Reshaping a nanobody against a helix of Cas2

A tryptophan, its broad indole ring set on a helix between an arginine and a serine, was the landmark of this binding site. The target was the CRISPR-associated endoribonuclease Cas2 from Ferroacidibacillus organovorans, and the binder was a nanobody, numbered here sequentially along its chain. All structures and binding changes came from computational prediction, and none was measured.

Target sequence: MAIGRSFYLICYDIRDQKRWRKCHKLLKSYGAPLQYSIFQCHLSKTTMSKLRWELSVIFAEEDSLLIAPIHDADVNRIVQWNVKNIIEKKEDRFKLF

Starting nanobody: EVQLLESGGGLVQPGGSLRLSCAASGRTSSIHMMAWFRQAPGKERELVSEIYKVGMIFYADSVKGRFTISRDNSKNTLYLQMNSLKPEDTAVYYCNAMTLEDGIVDEYWGQGTLVTVSS

This is the structural model for those sequences.
Amino acid sequence: MAIGRSFYLICYDIRDQKRWRKCHKLLKSYGAPLQYSIFQCHLSKTTMSKLRWELSVIFAEEDSLLIAPIHDADVNRIVQWNVKNIIEKKEDRFKLF
Amino acid sequence: EVQLLESGGGLVQPGGSLRLSCAASGRTSSIHMMAWFRQAPGKERELVSEIYKVGMIFYADSVKGRFTISRDNSKNTLYLQMNSLKPEDTAVYYCNAMTLEDGIVDEYWGQGTLVTVSS
């Protein structure tokens, strides 16, 4: 029953503006921008594998990529200031009575 | 259309090293990604490492820091250097390639090579 998803920060440094825009558009379909070239995503391992493939089609050898998984317990510990799309753990369907 | 042939498997002591090779032949120019997978007895096949045409590399958590994927494009050969081997690494190791041509993706597998880590 468990479809495990993890939070990821996806940071990229792309030297070509056309490739940069393609990467940005792709990542908007998976998550939300945090900074100019940094996205948050909440994805399963299977979906992350698909994203790695799609990024590899866009990237050139001079580009760089960081994909940082964030453990669920640490998401709410992230210090955020002046962030457009705040990182937060999604509301759990589990209810306290 | 792509043929993959693994070699380099064998019996090794814990803490030892092995280097696996995978020779690719056929329409190798369309290869976009090559990977190593492994399957231990009674377990599902699992991804070990990927290397993409552009040079991106991924490692599974269980092997990161111990295994190194690399390739020699002049020989169309993929390598997996396996250091600090553990009994848990015992598995059949498979070479995998994915091609991309005109938006069409195809996947190819080798026959596998057995790695046994045992004292």

That tryptophan, Trp53, lay against the nanobody's His32 and Met33 in CDR1, Tyr52 in CDR2, and Met98 and Val105 in CDR3. The target's Arg52 formed a salt bridge with the nanobody's Glu50. Every substitution below was made in the nanobody, on the current lead, which at first was the starting design.

M33Y, Y52F and F58S together were a large loss for predicted binding. Met33 had rested on the target's Trp53, Tyr52 on its Arg52, Trp53 and Ser56, and Phe58 on its Arg52. The mutant could not be placed reliably, and no single substitution could be blamed.

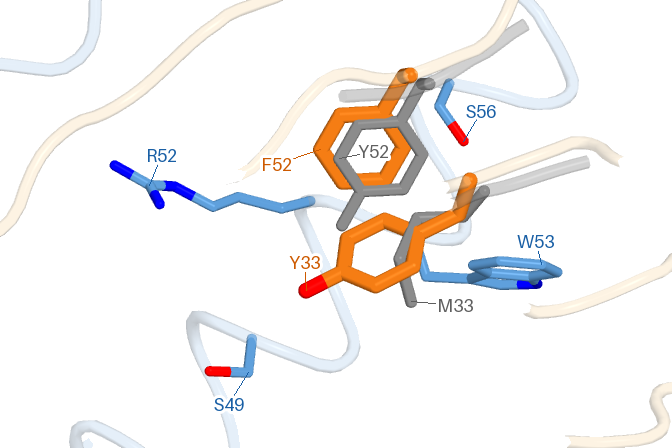
Y52F and M33Y near target Arg52, Trp53 and Ser56, with old side chains gray, new ones orange and target residues blue. The close-ups each come from a single predicted structure, whose polar contacts are dashed; only those that persist from model to model count as bonds in the text.

The Y52F mutant, built from the current lead, was predicted to bind neither more strongly nor more weakly, and was set aside. Phenylalanine met the same target residues as tyrosine, suggesting that the hydroxyl added little.

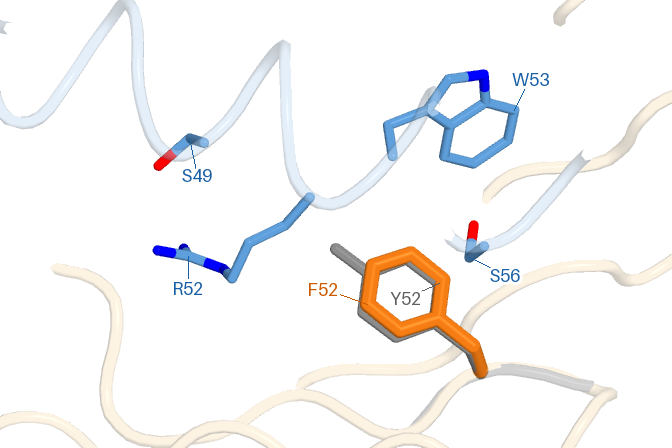
Y52F beside target Arg52, Trp53 and Ser56.

For Y52L with F58S and V105N, predicted affinity was far lower, and no dependable complex emerged. The mutant gave up both aromatic rings on the target's Arg52 and put a polar amide where valine had touched Trp53, all plausible costs.

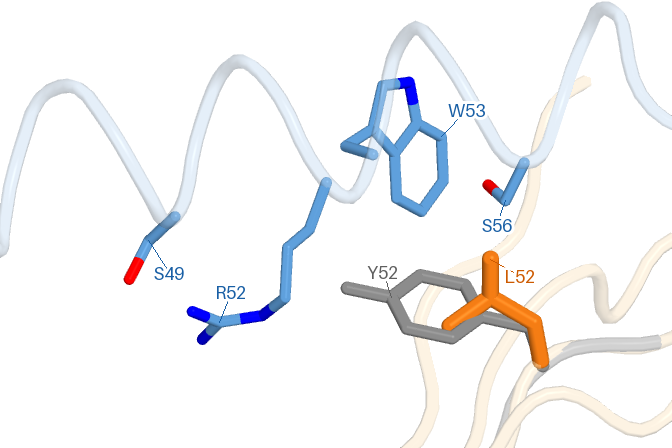
Y52L, overlaid on the earlier pose, near target Arg52, Trp53 and Ser56.

V54N in CDR2, compared with the current lead, produced looser modelled binding. Valine and asparagine both only grazed the target's Ser56, Phe59 and Glu61, so the contacts did not explain the drop.

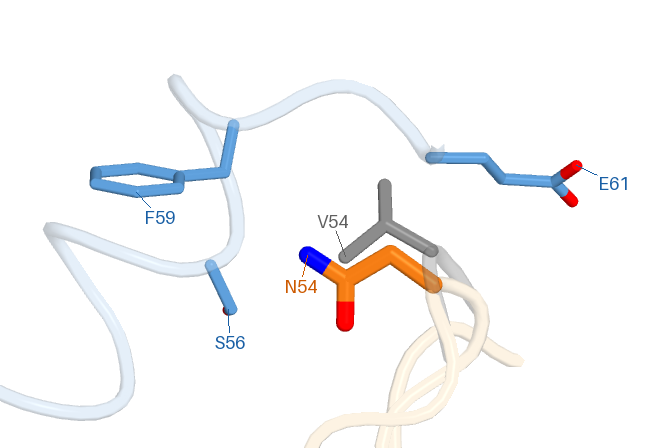
V54N near target Ser56, Phe59 and Glu61.

I'd call M33R a predicted winner, and it became the current lead. Arginine lay against the target's Trp53 as methionine had. Its flat, positive guanidinium group can interact favorably with an indole ring, which may account for the gain. In this mutant, the nanobody's Tyr52 also hydrogen-bonded to the backbone of Trp53.

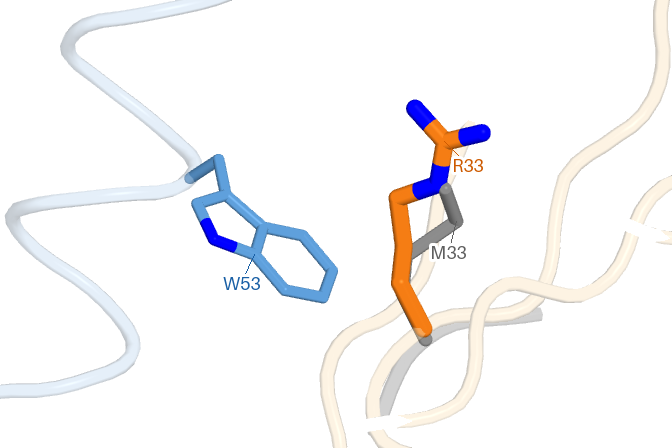
M33R beside target Trp53.

H32L, Y52W and V54N amounted to a heavy predicted loss, with no trustworthy pose. His32 had contacted the target's Trp53 and Val57 and hydrogen-bonded to its Ser56, a bond that leucine's side chain cannot make. With the already unfavorable V54N present too, the mutant said little about tryptophan at position 52.

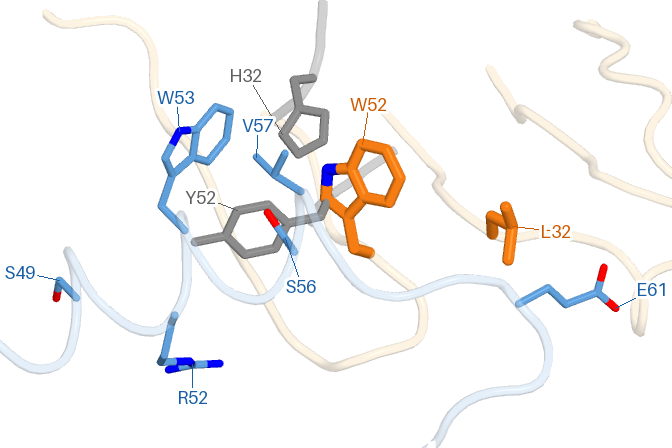
Y52W and H32L near target Arg52, Trp53, Ser56 and Val57.

The mutant carrying H32N and Y52H was modelled as a much weaker binder. Asn32 kept the target's Trp53 but lost Val57 and the hydrogen bond to Ser56. His52 touched and hydrogen-bonded to Ser56 but let go of Arg52 and Trp53, while the nanobody's Val54 reached the target's Ala60. The smaller, polar side chains apparently covered too little of the helix.

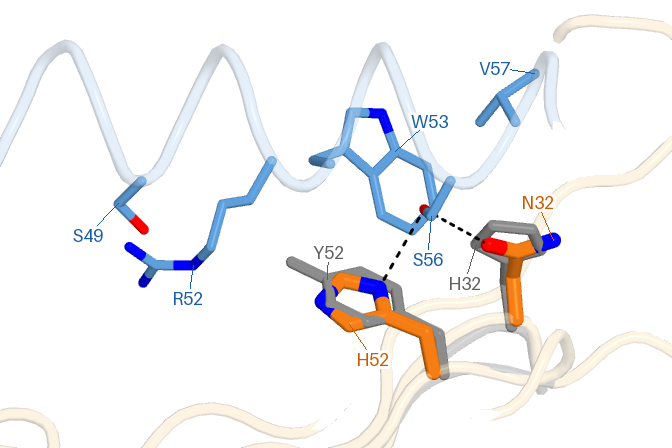
Y52H and H32N near target Arg52, Trp53, Ser56 and Val57.

With R33Y, M56L and F58G, computed affinity fell far below the current lead's. The replaced residues had rested on the target's Trp53, Ser56 and Arg52, respectively, and the mutant found no convincing pose. Glycine removed the side chain at 58 altogether, though its share of the loss was unknown.

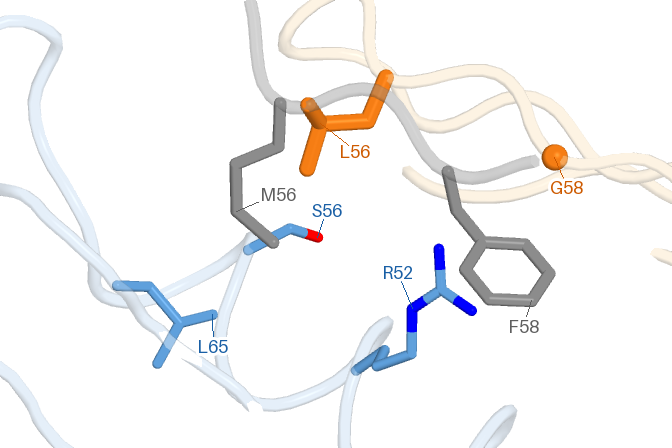
M56L and F58G near target Arg52, Ser56 and Leu65.

H32I produced far looser predicted binding than the current lead, and its placement was uncertain. This substitution isolated position 32. Branched, nonpolar isoleucine presumably could not match the flat histidine's combination of a fit against the target's Trp53 and Val57 and a hydrogen bond to Ser56.

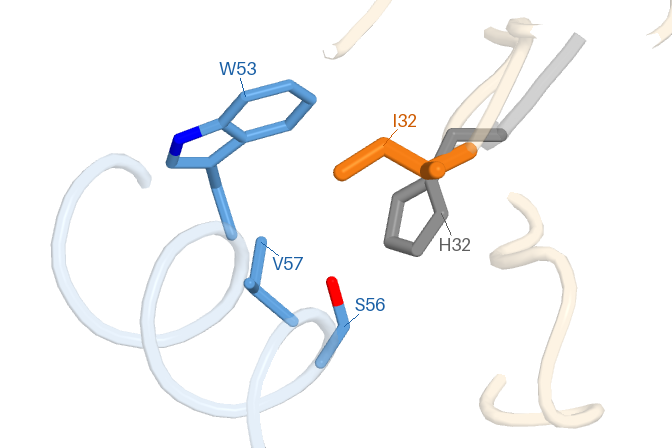
H32I near target Trp53, Ser56 and Val57.

I'd rate H32Q with Y52I and V54A a loser by a wide predicted margin. The mutant removed the rings at 32 and 52, both neighbors of the target's Trp53 and Ser56, and shortened the peripheral valine. It yielded no credible complex to examine.

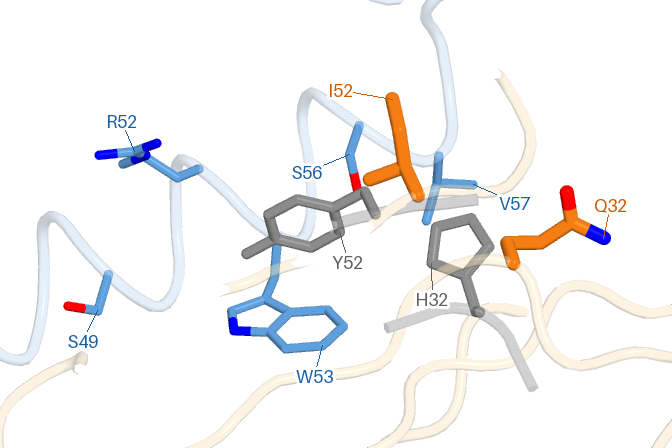
Y52I and H32Q near target Arg52, Trp53, Ser56 and Val57.

Y52F with M98K was a gain for predicted binding and became the current lead. Phe52 kept tyrosine's packing but lost its hydrogen bond to the target's backbone. Lys98 took methionine's place on the target's Trp53, bringing another positive charge near the indole. Y52F had been neutral earlier, which pointed toward lysine, but M98K was never tried alone.

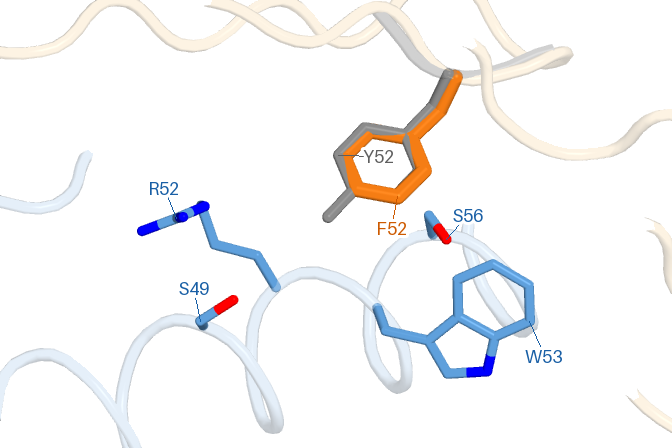
Y52F beside target Arg52, Trp53 and Ser56.

The mutant combining F52W, F58W and L100M was computed to be the stronger binder and took over as the current lead. Trp52 left the target's Trp53, kept Arg52 and Ser56, and reached Leu55, Phe59 and Leu65. Trp58 stayed on Arg52, and Met100 in CDR3 kept Val57 while losing Trp53. The nanobody's Val54 gained the target's Ala60, while His32 lost its hydrogen bond to Ser56 and Met56 its contact with that serine. Wider hydrophobic coverage may have outweighed those losses, although the substitutions shared the credit.

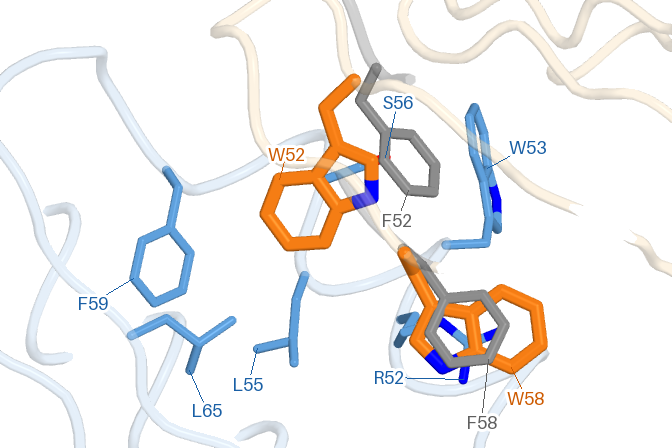
F52W and F58W near target Arg52, Trp53, Leu55, Ser56, Phe59 and Leu65.

For R33Y with I104D, predicted affinity was similar, and the current lead stayed. Tyrosine lay on the target's Trp53 as arginine had, so a flat side chain might suffice there without a charge. Neither residue at CDR3 position 104 made lasting contact.

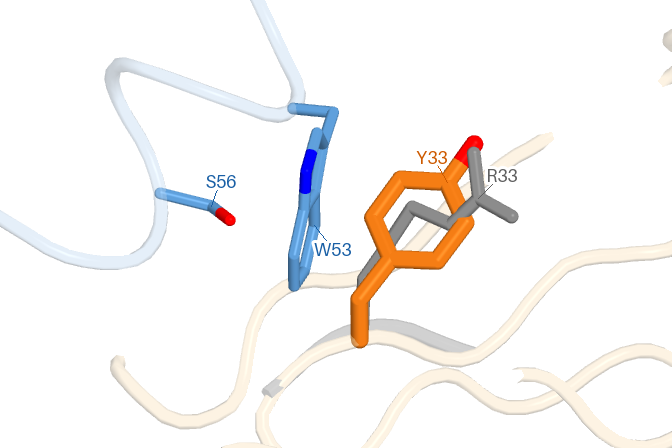
R33Y near target Trp53 and Ser56.

K53R in CDR2 gave modelled binding equivalent to the current lead's and was not kept. It preserved the charge at a position where neither side chain consistently met the target.

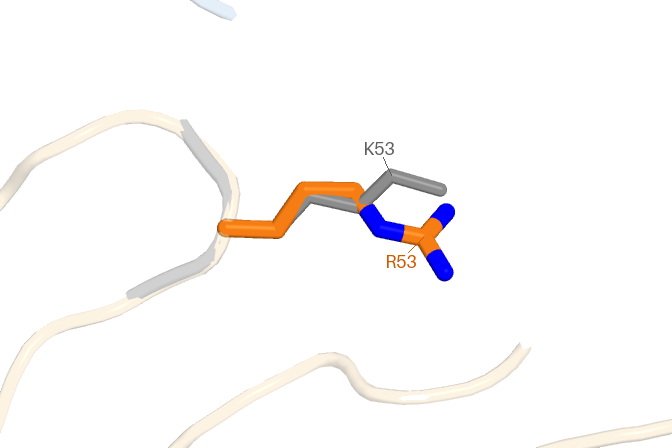
K53R, with no target residue close enough to show.

I'd count W52F with K98H a predicted loser. Phe52 returned to the target's Trp53 but gave up Leu55, Phe59 and Leu65, and the nanobody's Val54 lost Ala60. His98 still touched Trp53, though histidine is usually uncharged. His32 regained its hydrogen bond and packed on the target's Ser56, and Met56 reached Leu55, evidently without compensating. Either substitution could have caused the decline.

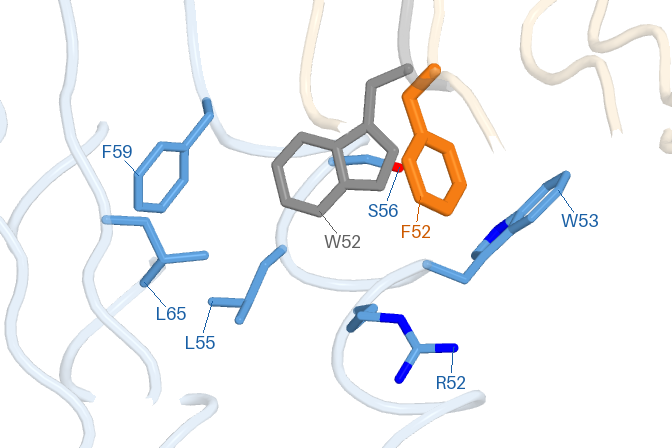
W52F near target Arg52, Trp53, Leu55, Ser56, Phe59 and Leu65.

I104D alone was neutral for predicted binding and was left behind. Aspartate, like isoleucine, formed no stable contact, although the nanobody's Met100 now touched the target's Trp53. This suggested that R33Y had also been roughly neutral when the two were paired.

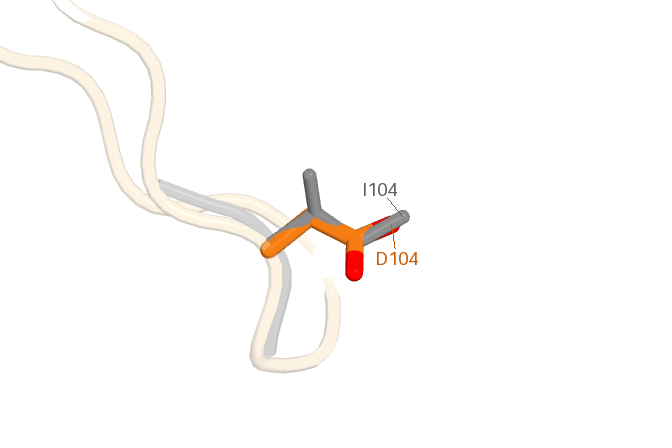
I104D, with no target residue close enough to show.

The mutant bearing W52S, W58Q and K98L was predicted to be by far the weaker binder and could not be positioned with confidence. It stripped both indoles from around the target's Arg52 and the positive charge from beside Trp53, probably removing much of the interface at once.

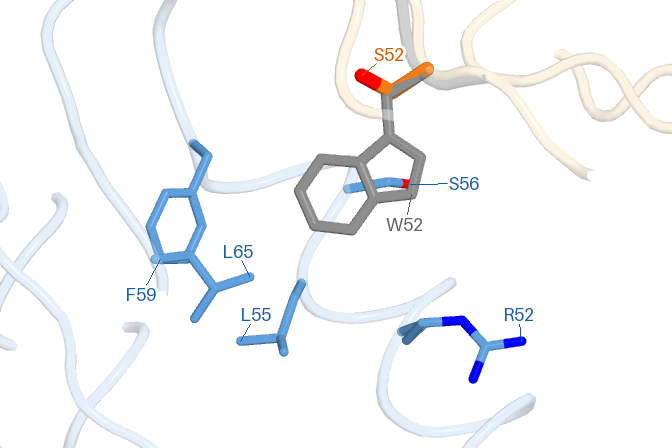
W52S, overlaid on the earlier pose, near target Arg52, Leu55, Ser56, Phe59 and Leu65.

The best design therefore differed from the start by M33R, Y52W, F58W, M98K and L100M. It was predicted to bind far better, through a confidently modelled interface.

Final nanobody: EVQLLESGGGLVQPGGSLRLSCAASGRTSSIHRMAWFRQAPGKERELVSEIWKVGMIWYADSVKGRFTISRDNSKNTLYLQMNSLKPEDTAVYYCNAKTMEDGIVDEYWGQGTLVTVSS

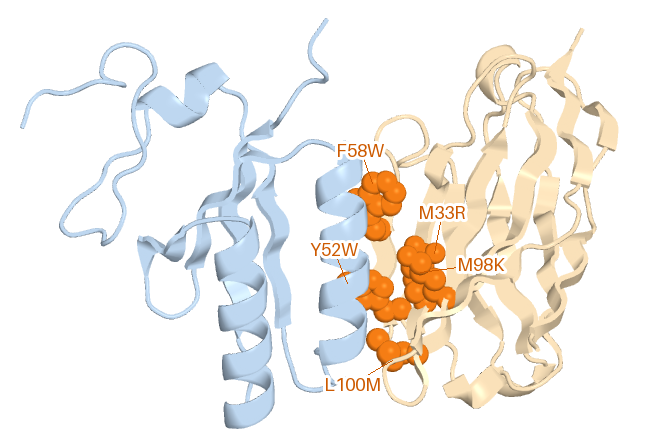
The final complex, with the target pale blue, the nanobody pale orange and the changed side chains as orange spheres.

The predictions favored surrounding the target's Trp53 with the nanobody's His32, Arg33, Lys98 and Val105. Arginine improved on methionine at 33, where tyrosine later seemed comparable, and lysine at 98 was supported only in combination. The target's Arg52 was best served by the Glu50 salt bridge, never varied, and by large aromatics at nanobody positions 52 and 58, with Trp52 extending to the target's Leu55, Phe59 and Leu65. Nonpolar Val54 and Met100 covered the target's Ala60 and Val57, while nanobody positions 53 and 104 tolerated the substitutions tried.

The predictions argued against asparagine at 54 and against replacing His32, even though the best design lacked its hydrogen bond. They also disfavored small or aliphatic side chains at 52 and 58, though these appeared only alongside other substitutions.